Designing a nanobody against a DUF5659 domain-containing protein

The target is a DUF5659 domain-containing protein from Ignavibacteriota.

Target sequence: MYKTKDFYLTAVLVLQGYKIKEHINENNKSVFYFEDSEGLRALVQDYFYDKVRVSPHQFQTSIKTVKALMYN

Starting nanobody, numbered sequentially along the chain: QVQLQESGGGLVQAGGSLRLSCAASGNTDNIYETGWYRQAPGKEREFVASIDSGGSTDYADSVKGRFTISRDNAKNTVYLQMNSLKPEDTAVYYCAVIRLVPGPGFEVEQYWGQGTQVTVSS

Structure prediction before any mutation:
Amino acid sequence: MYKTKDFYLTAVLVLQGYKIKEHINENNKSVFYFEDSEGLRALVQDYFYDKVRVSPHQFQTSIKTVKALMYN
Amino acid sequence: QVQLQESGGGLVQAGGSLRLSCAASGNTDNIYETGWYRQAPGKEREFVASIDSGGSTDYADSVKGRFTISRDNAKNTVYLQMNSLKPEDTAVYYCAVIRLVPGPGFEVEQYWGQGTQVTVSS
């Protein structure tokens, strides 16, 4: 499992079709889990190297998806 | 740490109105969004309404046109005005806050209030 606490990275992963497998809230801090894959790791690297480009409206939609999961 | 105190719940007849309040205290910096959620017995918790730091609002389809979310920044309080209430609106209503905290990335913190009961009689 790949895990991250980064909210915007999580939204980018969701936008690109990766599914959040689990959300855990520990001491009021959210942790998001994804099934690990080489495609996911490549996207994570591209994200931190500032190589990802997204539609602003699609990004807004993915943020809403992440928030909806947090409230379950 | 953020503490949330809900108030304004109660018993009301169908067609009536209530106004819920969510007062935030503690470390209220970096609040990204405040929302209202509700849970009826035997059902999953569901989204009702939210307001972000820029004032943009969102509503569940089931409450659009009947409920209004608003914020008083001077009081650190978010309100939910509930009009045209229906028996289906009967639930415990929870206030929730998301803080977005800078670090190596942007980490998210989530806080919940204790809930306030809304009961709508037919």
């Amino acid at each position: 499992m790949y895990k991250t606490k980064d909210f915007y990275l999580t939204a980018v992963l969701v936008l690109q079709g990766y599914k959040i497998k689990e959300h855990i809230n520990e001491n009021n801090k959210s942790v998001f889990y994804f099934e690990d894959s080489e495609g996911l790791r490549a996207l994570v690297q591209d994200y931190f190297y500032d190589k990802v480009r997204v539609s602003p409206h699609q990004f807004q939609t993915s943020i809403k998806t992440v928030k909806a999961l947090m409230y379950n | 740490q953020v503490q949330l105190q809900e108030s304004g719940g109660g018993l009301v007849q169908a067609g009536g109105s209530l106004r819920l309040s969510c007062a935030a205290s503690g470390n209220t910096d970096n609040i990204y969004e405040t929302g209202w959620y509700r849970q009826a017995p035997g059902k999953e918790r569901e989204f009702v309404a939210s307001i972000d730091s820029g004032g943009s609002t969102d509503y569940a389809d089931s409450v659009k046109g009947r409920f209004t979310i608003s914020r008083d920044n001077a009081k650190n309080t978010v309100y939910l005005q509930m009009n045209s209430l229906k028996p289906e609106d009967t639930a415990v209503y929870y206030c929730a806050v998301i803080r977005l905290v800078p670090g190596p990335g942007f980490e998210v913190e989530q806080y919940w209030g204790q809930g306030t009961q809304v009961t709508v009689s037919s």

All structures and outcomes here are computed predictions, and none has been confirmed by experiment.

Step 1. Q: The binder's I98, in CDR3, rests against the target's K67, M70 and Y71. How should I98V rank against the starting design in predicted binding? A: About level, so it is not kept. Valine no longer reaches K67 but still meets M70 and Y71, which suggests that a slightly smaller hydrophobic side chain is enough here.

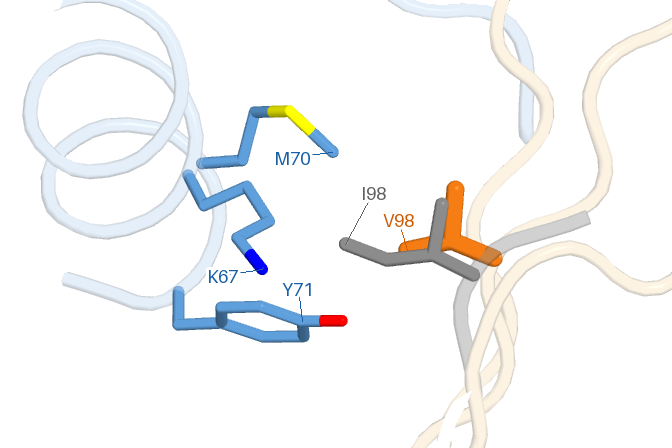
I98V beside the target's K67, M70 and Y71, with the old side chain gray, the new one orange and target residues blue. These views use one predicted model apiece and draw its polar contacts as dashes; the description keeps to bonds found in a majority of the models.

Step 2. Q: The binder's E33, in CDR1, forms a salt bridge with the target's K67. Its Q110, in CDR3, touches the target's M70 and hydrogen-bonds to N25, N28 and the M70 backbone. Are E33D and Q110G together likely to gain or lose affinity? A: Likely neither; predicted affinity holds, and the starting design stays. D33 keeps the salt bridge and adds a hydrogen bond to the target's Y71, while G110 retains only the backbone bonds to N28. Gains and losses may cancel.

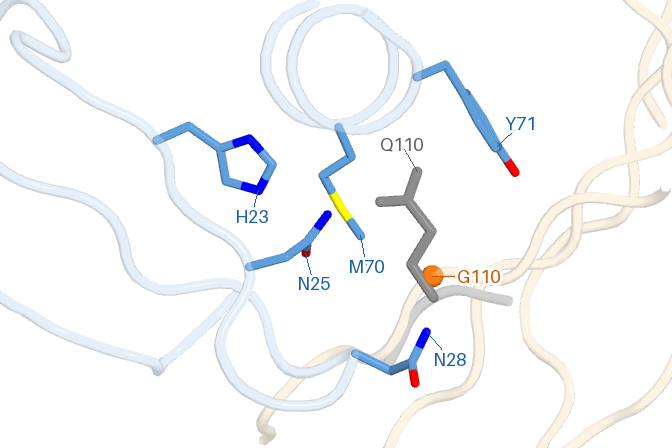
Q110G with the target's N25, N28 and M70.

Step 3. Q: The binder's V108, in CDR3, sits against the target's F7, F32 and M70 and makes a backbone hydrogen bond with S30. Is V108Y expected to improve binding, or is it a liability? A: A predicted liability, and it is dropped. No reliable bound arrangement emerges, so there are no new contacts to read. The tyrosine ring may be too bulky for this space.

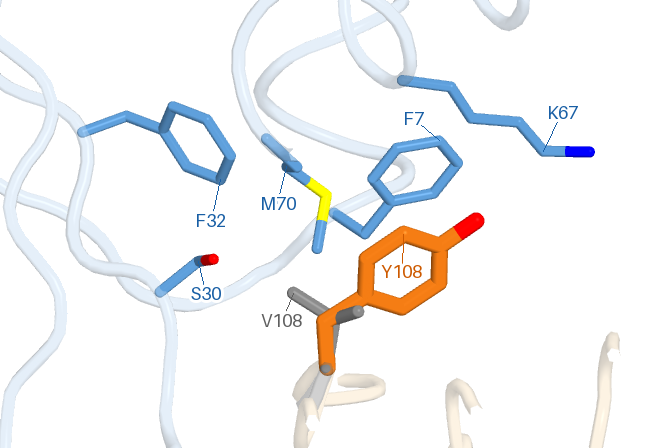
V108Y among the target's F7, S30, F32 and M70.

Step 4. Q: The binder's G105, in CDR3, only grazes the target's D6. Is G105V predicted to strengthen or weaken binding? A: It is predicted to strengthen it, and the variant becomes the best design so far. Valine lies against the target's D6 and F48, while the binder's Y32 trades contact with F7 for contact with K67. The new side chain probably covers surface that glycine leaves open, and it may also stiffen the loop.

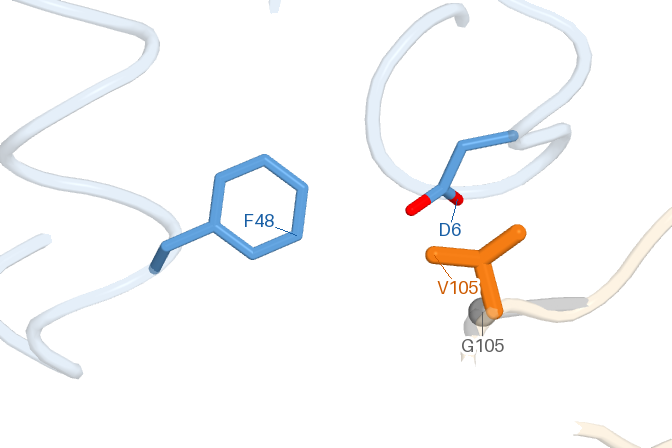
G105V next to the target's D6 and F48.

Step 5. Q: The binder's Y111, in CDR3, leans on the target's N28. Is Y111F expected to be affinity-enhancing, affinity-reducing or affinity-neutral? A: Affinity-reducing in the prediction, so tyrosine stays. Phenylalanine still touches N28, though the neighbouring binder residue Q110 loses a backbone hydrogen bond to it. The contacts do not show why the hydroxyl matters.

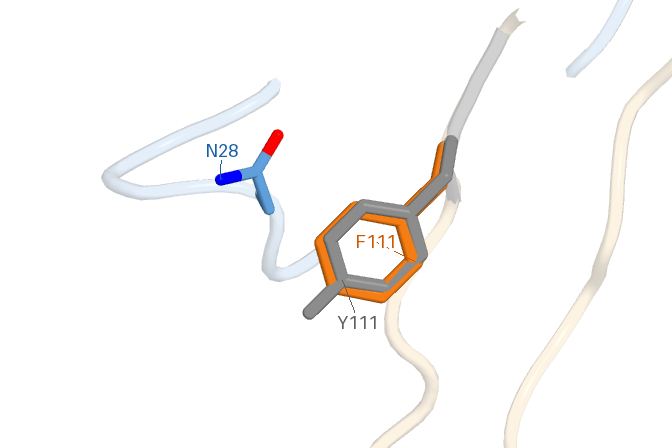
Y111F beside the target's N28.

Step 6. Q: The binder's V108 still lies among the target's F7, F32 and M70. Where should V108F rank against the best design so far? A: Far below it in predicted binding, and it is discarded. As with tyrosine, the complex cannot be modelled with confidence. Since phenylalanine has no hydroxyl, the bulk of the ring is the likelier problem in both cases.

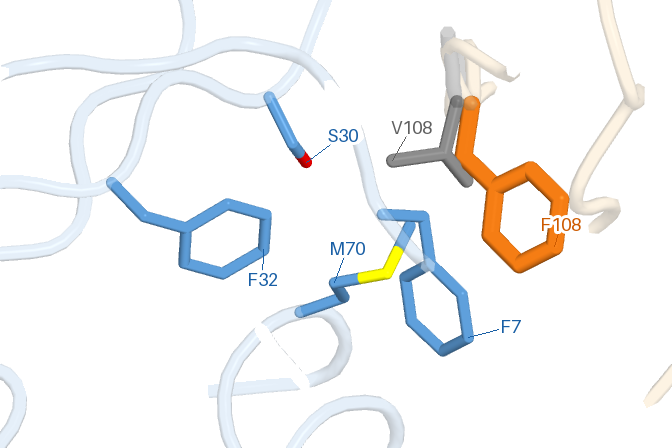
V108F with the target's F7, S30, F32 and M70.

Step 7. Q: In CDR3, the binder's L100 contacts the target's F7 and Y8, and its E107 touches K5 and forms a salt bridge with K29. Are L100F and E107W together likely to gain or lose affinity? A: Likely to lose a great deal, by prediction, and neither is kept. The variant has no dependable placement on the target. Added bulk or the loss of an acid near two lysines could be responsible, but the replacements cannot be judged separately.

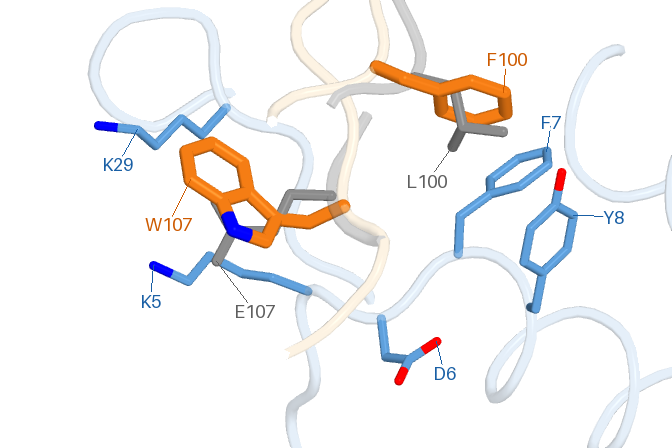
L100F and E107W near the target's K5, F7, Y8 and K29.

Step 8. Q: In the best design so far, the binder's I98 rests on the target's M70 and Y71. Should I98E help binding, or be a liability? A: It is a severe predicted liability and is rejected. No convincing complex forms in the model. Given that valine is tolerated, the likely cost is burying a charge against methionine and an aromatic ring.

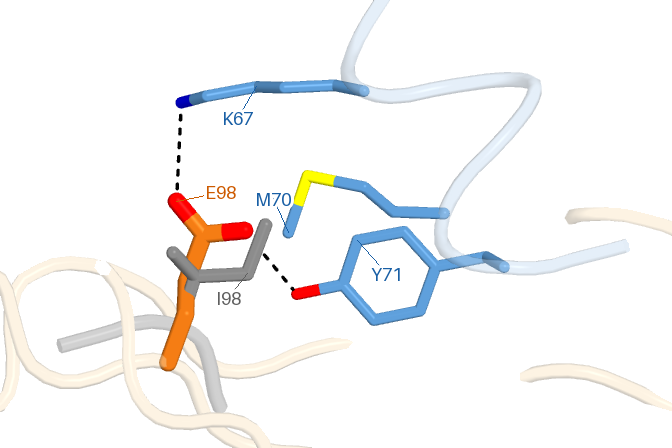
I98E facing the target's K67, M70 and Y71.

Step 9. Q: The binder's Y32, in CDR1, lies against the target's K67, and its Q110 hydrogen-bonds to N25, N28 and the M70 backbone. Are Y32E and Q110L together predicted to strengthen or weaken binding? A: They are predicted to strengthen it greatly, and both join the best design so far. E32 forms a salt bridge with K67. L110 keeps the backbone bonds to N28 and exchanges the other hydrogen bonds for close contact with N25, M70 and Y71. Charge pairing and hydrophobic burial may both contribute, in unknown shares.

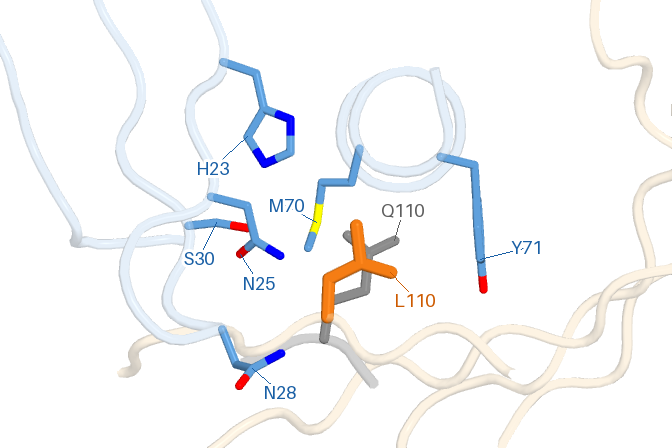
Q110L with the target's N25, N28, M70 and Y71.

Step 10. Q: The binder's E32 now pairs with the target's K67. Does the prediction class E32G as affinity-enhancing, affinity-reducing or affinity-neutral? A: Strongly affinity-reducing, so glutamate stays. Glycine scarcely reaches K67 and the salt bridge disappears. This points to an important charge pair, although glycine may also loosen CDR1.

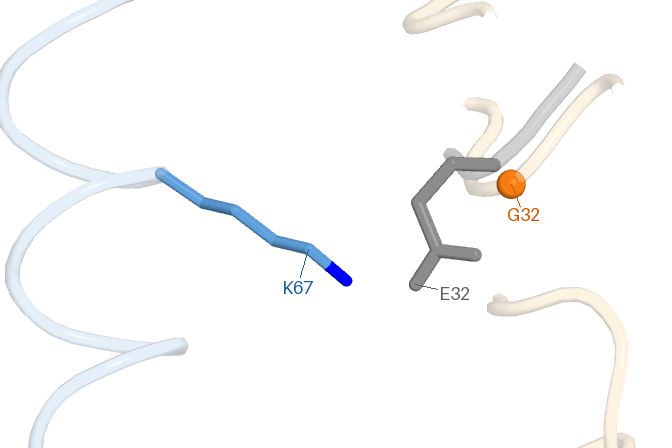
E32G opposite the target's K67.

Step 11. Q: The binder's L100 touches the target's F7 and Y8, and its L110 side chain touches N25, M70 and Y71. How should a variant with L100F and L110E rank against the best design so far? A: Far below it in predicted binding, and it is set aside. F100 keeps both aromatic partners. E110 gains hydrogen bonds to the target's H23 and S30 but leaves M70 and Y71. Those bonds plausibly fail to repay the lost hydrophobic contact, though L100F may share the blame.

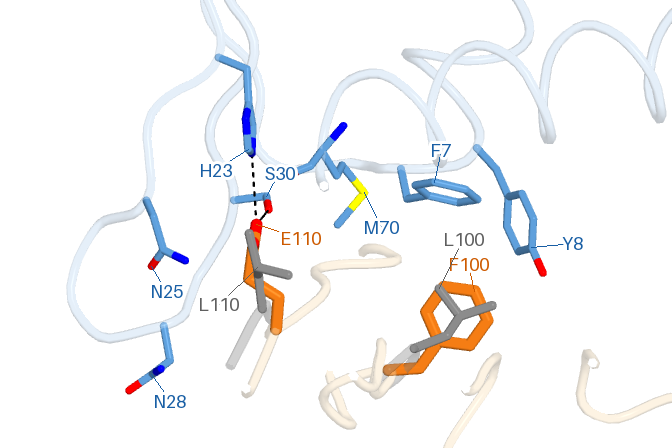
L100F and L110E with the target's F7, Y8, H23, S30 and M70.

Step 12. Q: The binder's T34, in CDR1, just brushes the target's Y71, while its V108 meets F7, F32 and M70. Are T34F and V108I together likely to gain or lose affinity? A: Likely neither; predicted affinity is about the same, and they are not carried forward. F34 finds no lasting partner on the target, and I108 repeats valine's contacts. The site seems able to accept one more carbon, with no evident benefit.

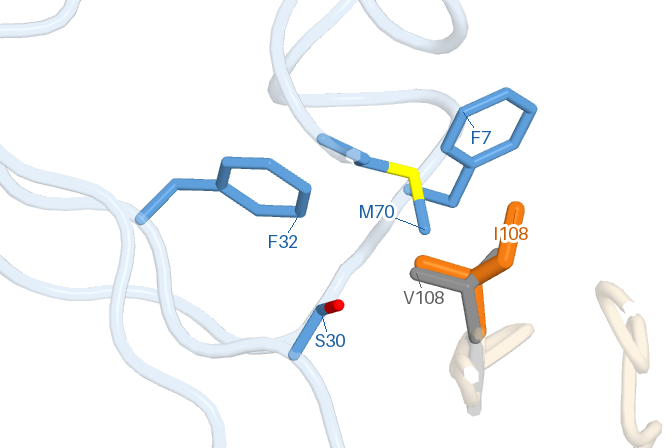
V108I among the target's F7, S30, F32 and M70.

Step 13. Q: The binder's G35, in CDR1, makes only slight contact with the target's Y71, and its V108 meets F7, F32 and M70. Are G35V and V108A together expected to improve binding, or are they a liability? A: They improve predicted binding, and both enter the best design so far. V35 settles against Y71. A108 gives up F7 and F32 but keeps M70 and the backbone bond with S30. Fuller burial of Y71 may outweigh those losses, or alanine may let the loop sit more easily; the pair does not tell us which.

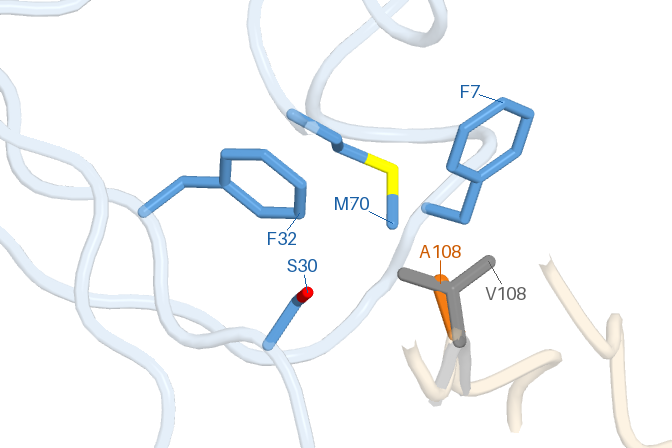
V108A with the target's F7, S30, F32 and M70.

Step 14. Q: The binder's I98 touches the target's K67, M70 and Y71, and its A108 touches M70. Are I98L and A108L together predicted to strengthen or weaken binding? A: They are predicted to weaken it, and neither is kept. L108 reaches F7 and F32, but L98 loses Y71. The binder's E33 also loses its salt bridge with K67 and its packing against Y71. The two leucines may shift the fit around these target residues at a cost that the added contacts cannot cover.

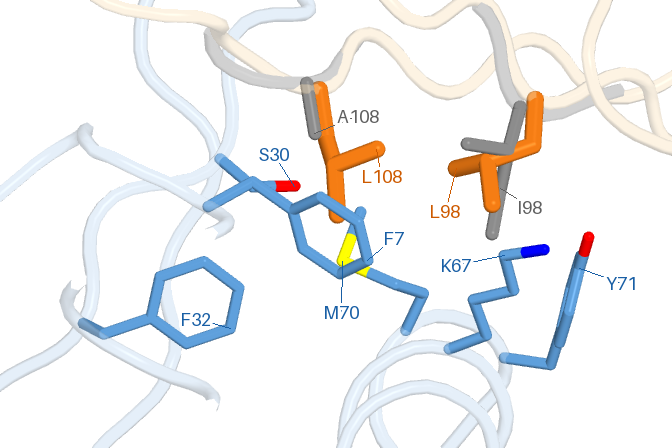
I98L and A108L beside the target's F7, F32, K67, M70 and Y71.

Step 15. Q: The binder's E33 lies against the target's K67 and Y71, with a salt bridge to the first and a hydrogen bond to the second. Is E33L expected to be affinity-enhancing, affinity-reducing or affinity-neutral? A: Affinity-reducing in the model, so it is dropped. Leucine touches Y71 but can make neither polar interaction. The binder's Y37, R45 and A96 also lose contact with Y71, while its F47 gains it. Glutamate probably helps position that ring as well as pairing with the lysine.

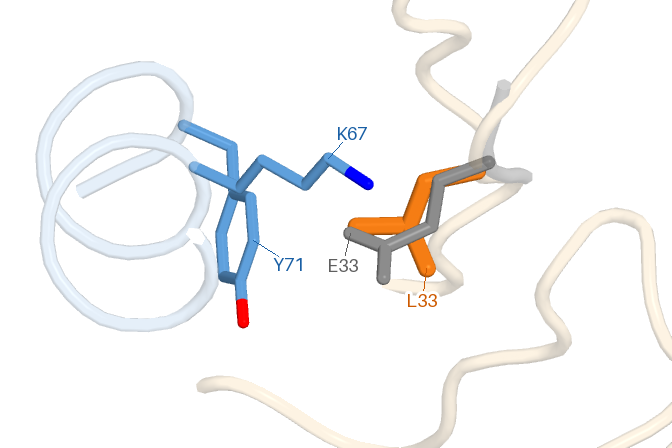
E33L next to the target's K67 and Y71.

Step 16. Q: The binder's A108 touches the target's M70, and its L110 side chain touches N25, M70 and Y71. Where should a variant with A108V and L110M rank against the best design so far? A: Below it in predicted binding, so alanine and leucine remain. V108 regains F7 and F32, while M110 keeps M70 and Y71 but loses N25. Crowding at 108 or a looser fit by the flexible methionine could explain the decline, and neither is tested alone.

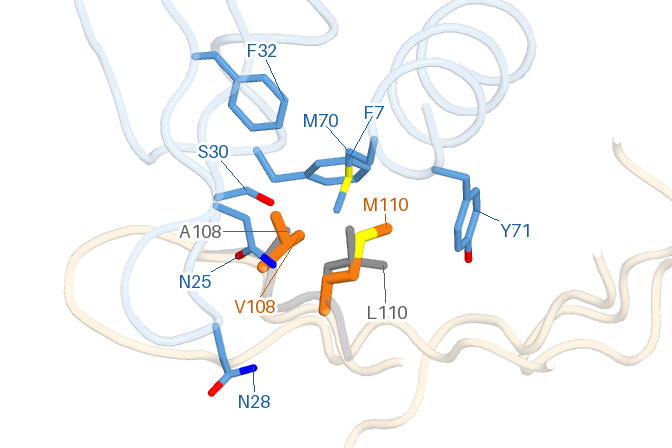
A108V and L110M with the target's F7, N25, F32, M70 and Y71.

Step 17. Q: The binder's E33 still engages the target's K67 and Y71. Is E33D likely to gain or lose affinity? A: Likely to lose it, by prediction, and glutamate stays. Aspartate keeps the salt bridge with K67 but no longer contacts Y71. It does bond to Y71 in step 2, alongside Q110G in a different background, so its shorter reach seems to be a handicap in this particular fit.

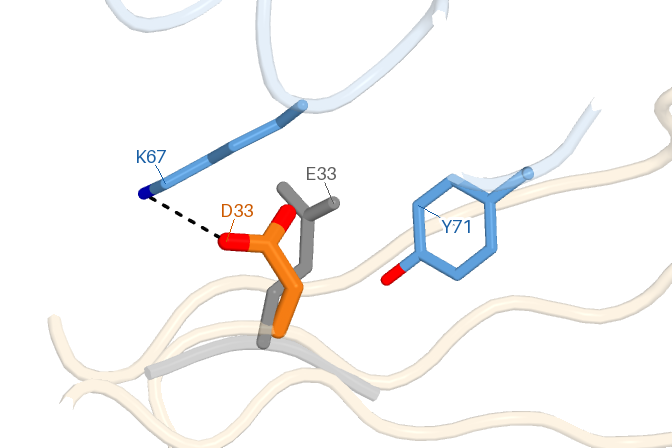
E33D with the target's K67 and Y71.

The best design overall comes from step 13 and carries Y32E, G35V, G105V, V108A and Q110L. Its interface is modelled with confidence, and its predicted binding is far better than that of the starting design.

Final sequence: QVQLQESGGGLVQAGGSLRLSCAASGNTDNIEETVWYRQAPGKEREFVASIDSGGSTDYADSVKGRFTISRDNAKNTVYLQMNSLKPEDTAVYYCAVIRLVPGPVFEAELYWGQGTQVTVSS

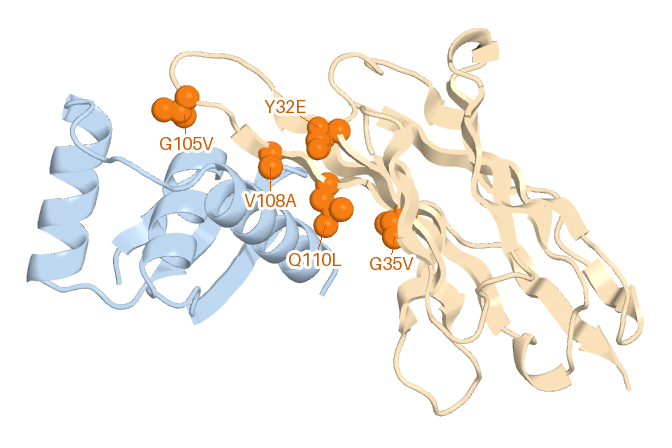
The whole final complex, with the target pale blue, the binder pale orange and the side chains that differ from the start as orange spheres.

What does this target want from a binder? The predictions favor acids facing its K67, with glutamate at binder positions 32 and 33; the latter also reaches Y71. Around the target's M70 and Y71 they favor aliphatic side chains: V35, I98 and L110 of the binder, supported by its Y37, A96 and W112 against the tyrosine.

Along CDR3, the favored design holds backbone hydrogen bonds from binder positions 106, 108 and 110 to the target's F7, S30 and N28. It places L100 against the target's F7 and Y8, V105 against D6, and Y111 against N28. Position 108 appears to suit a small aliphatic residue, although alanine's advantage is seen only alongside other replacements.

The predictions disfavor aromatic rings at 108, an acid at 98, glycine at 32, leucine or aspartate at 33 in the final design, and phenylalanine at 111. L100F, E107W and L110E also call for caution, though each appears only in a pair.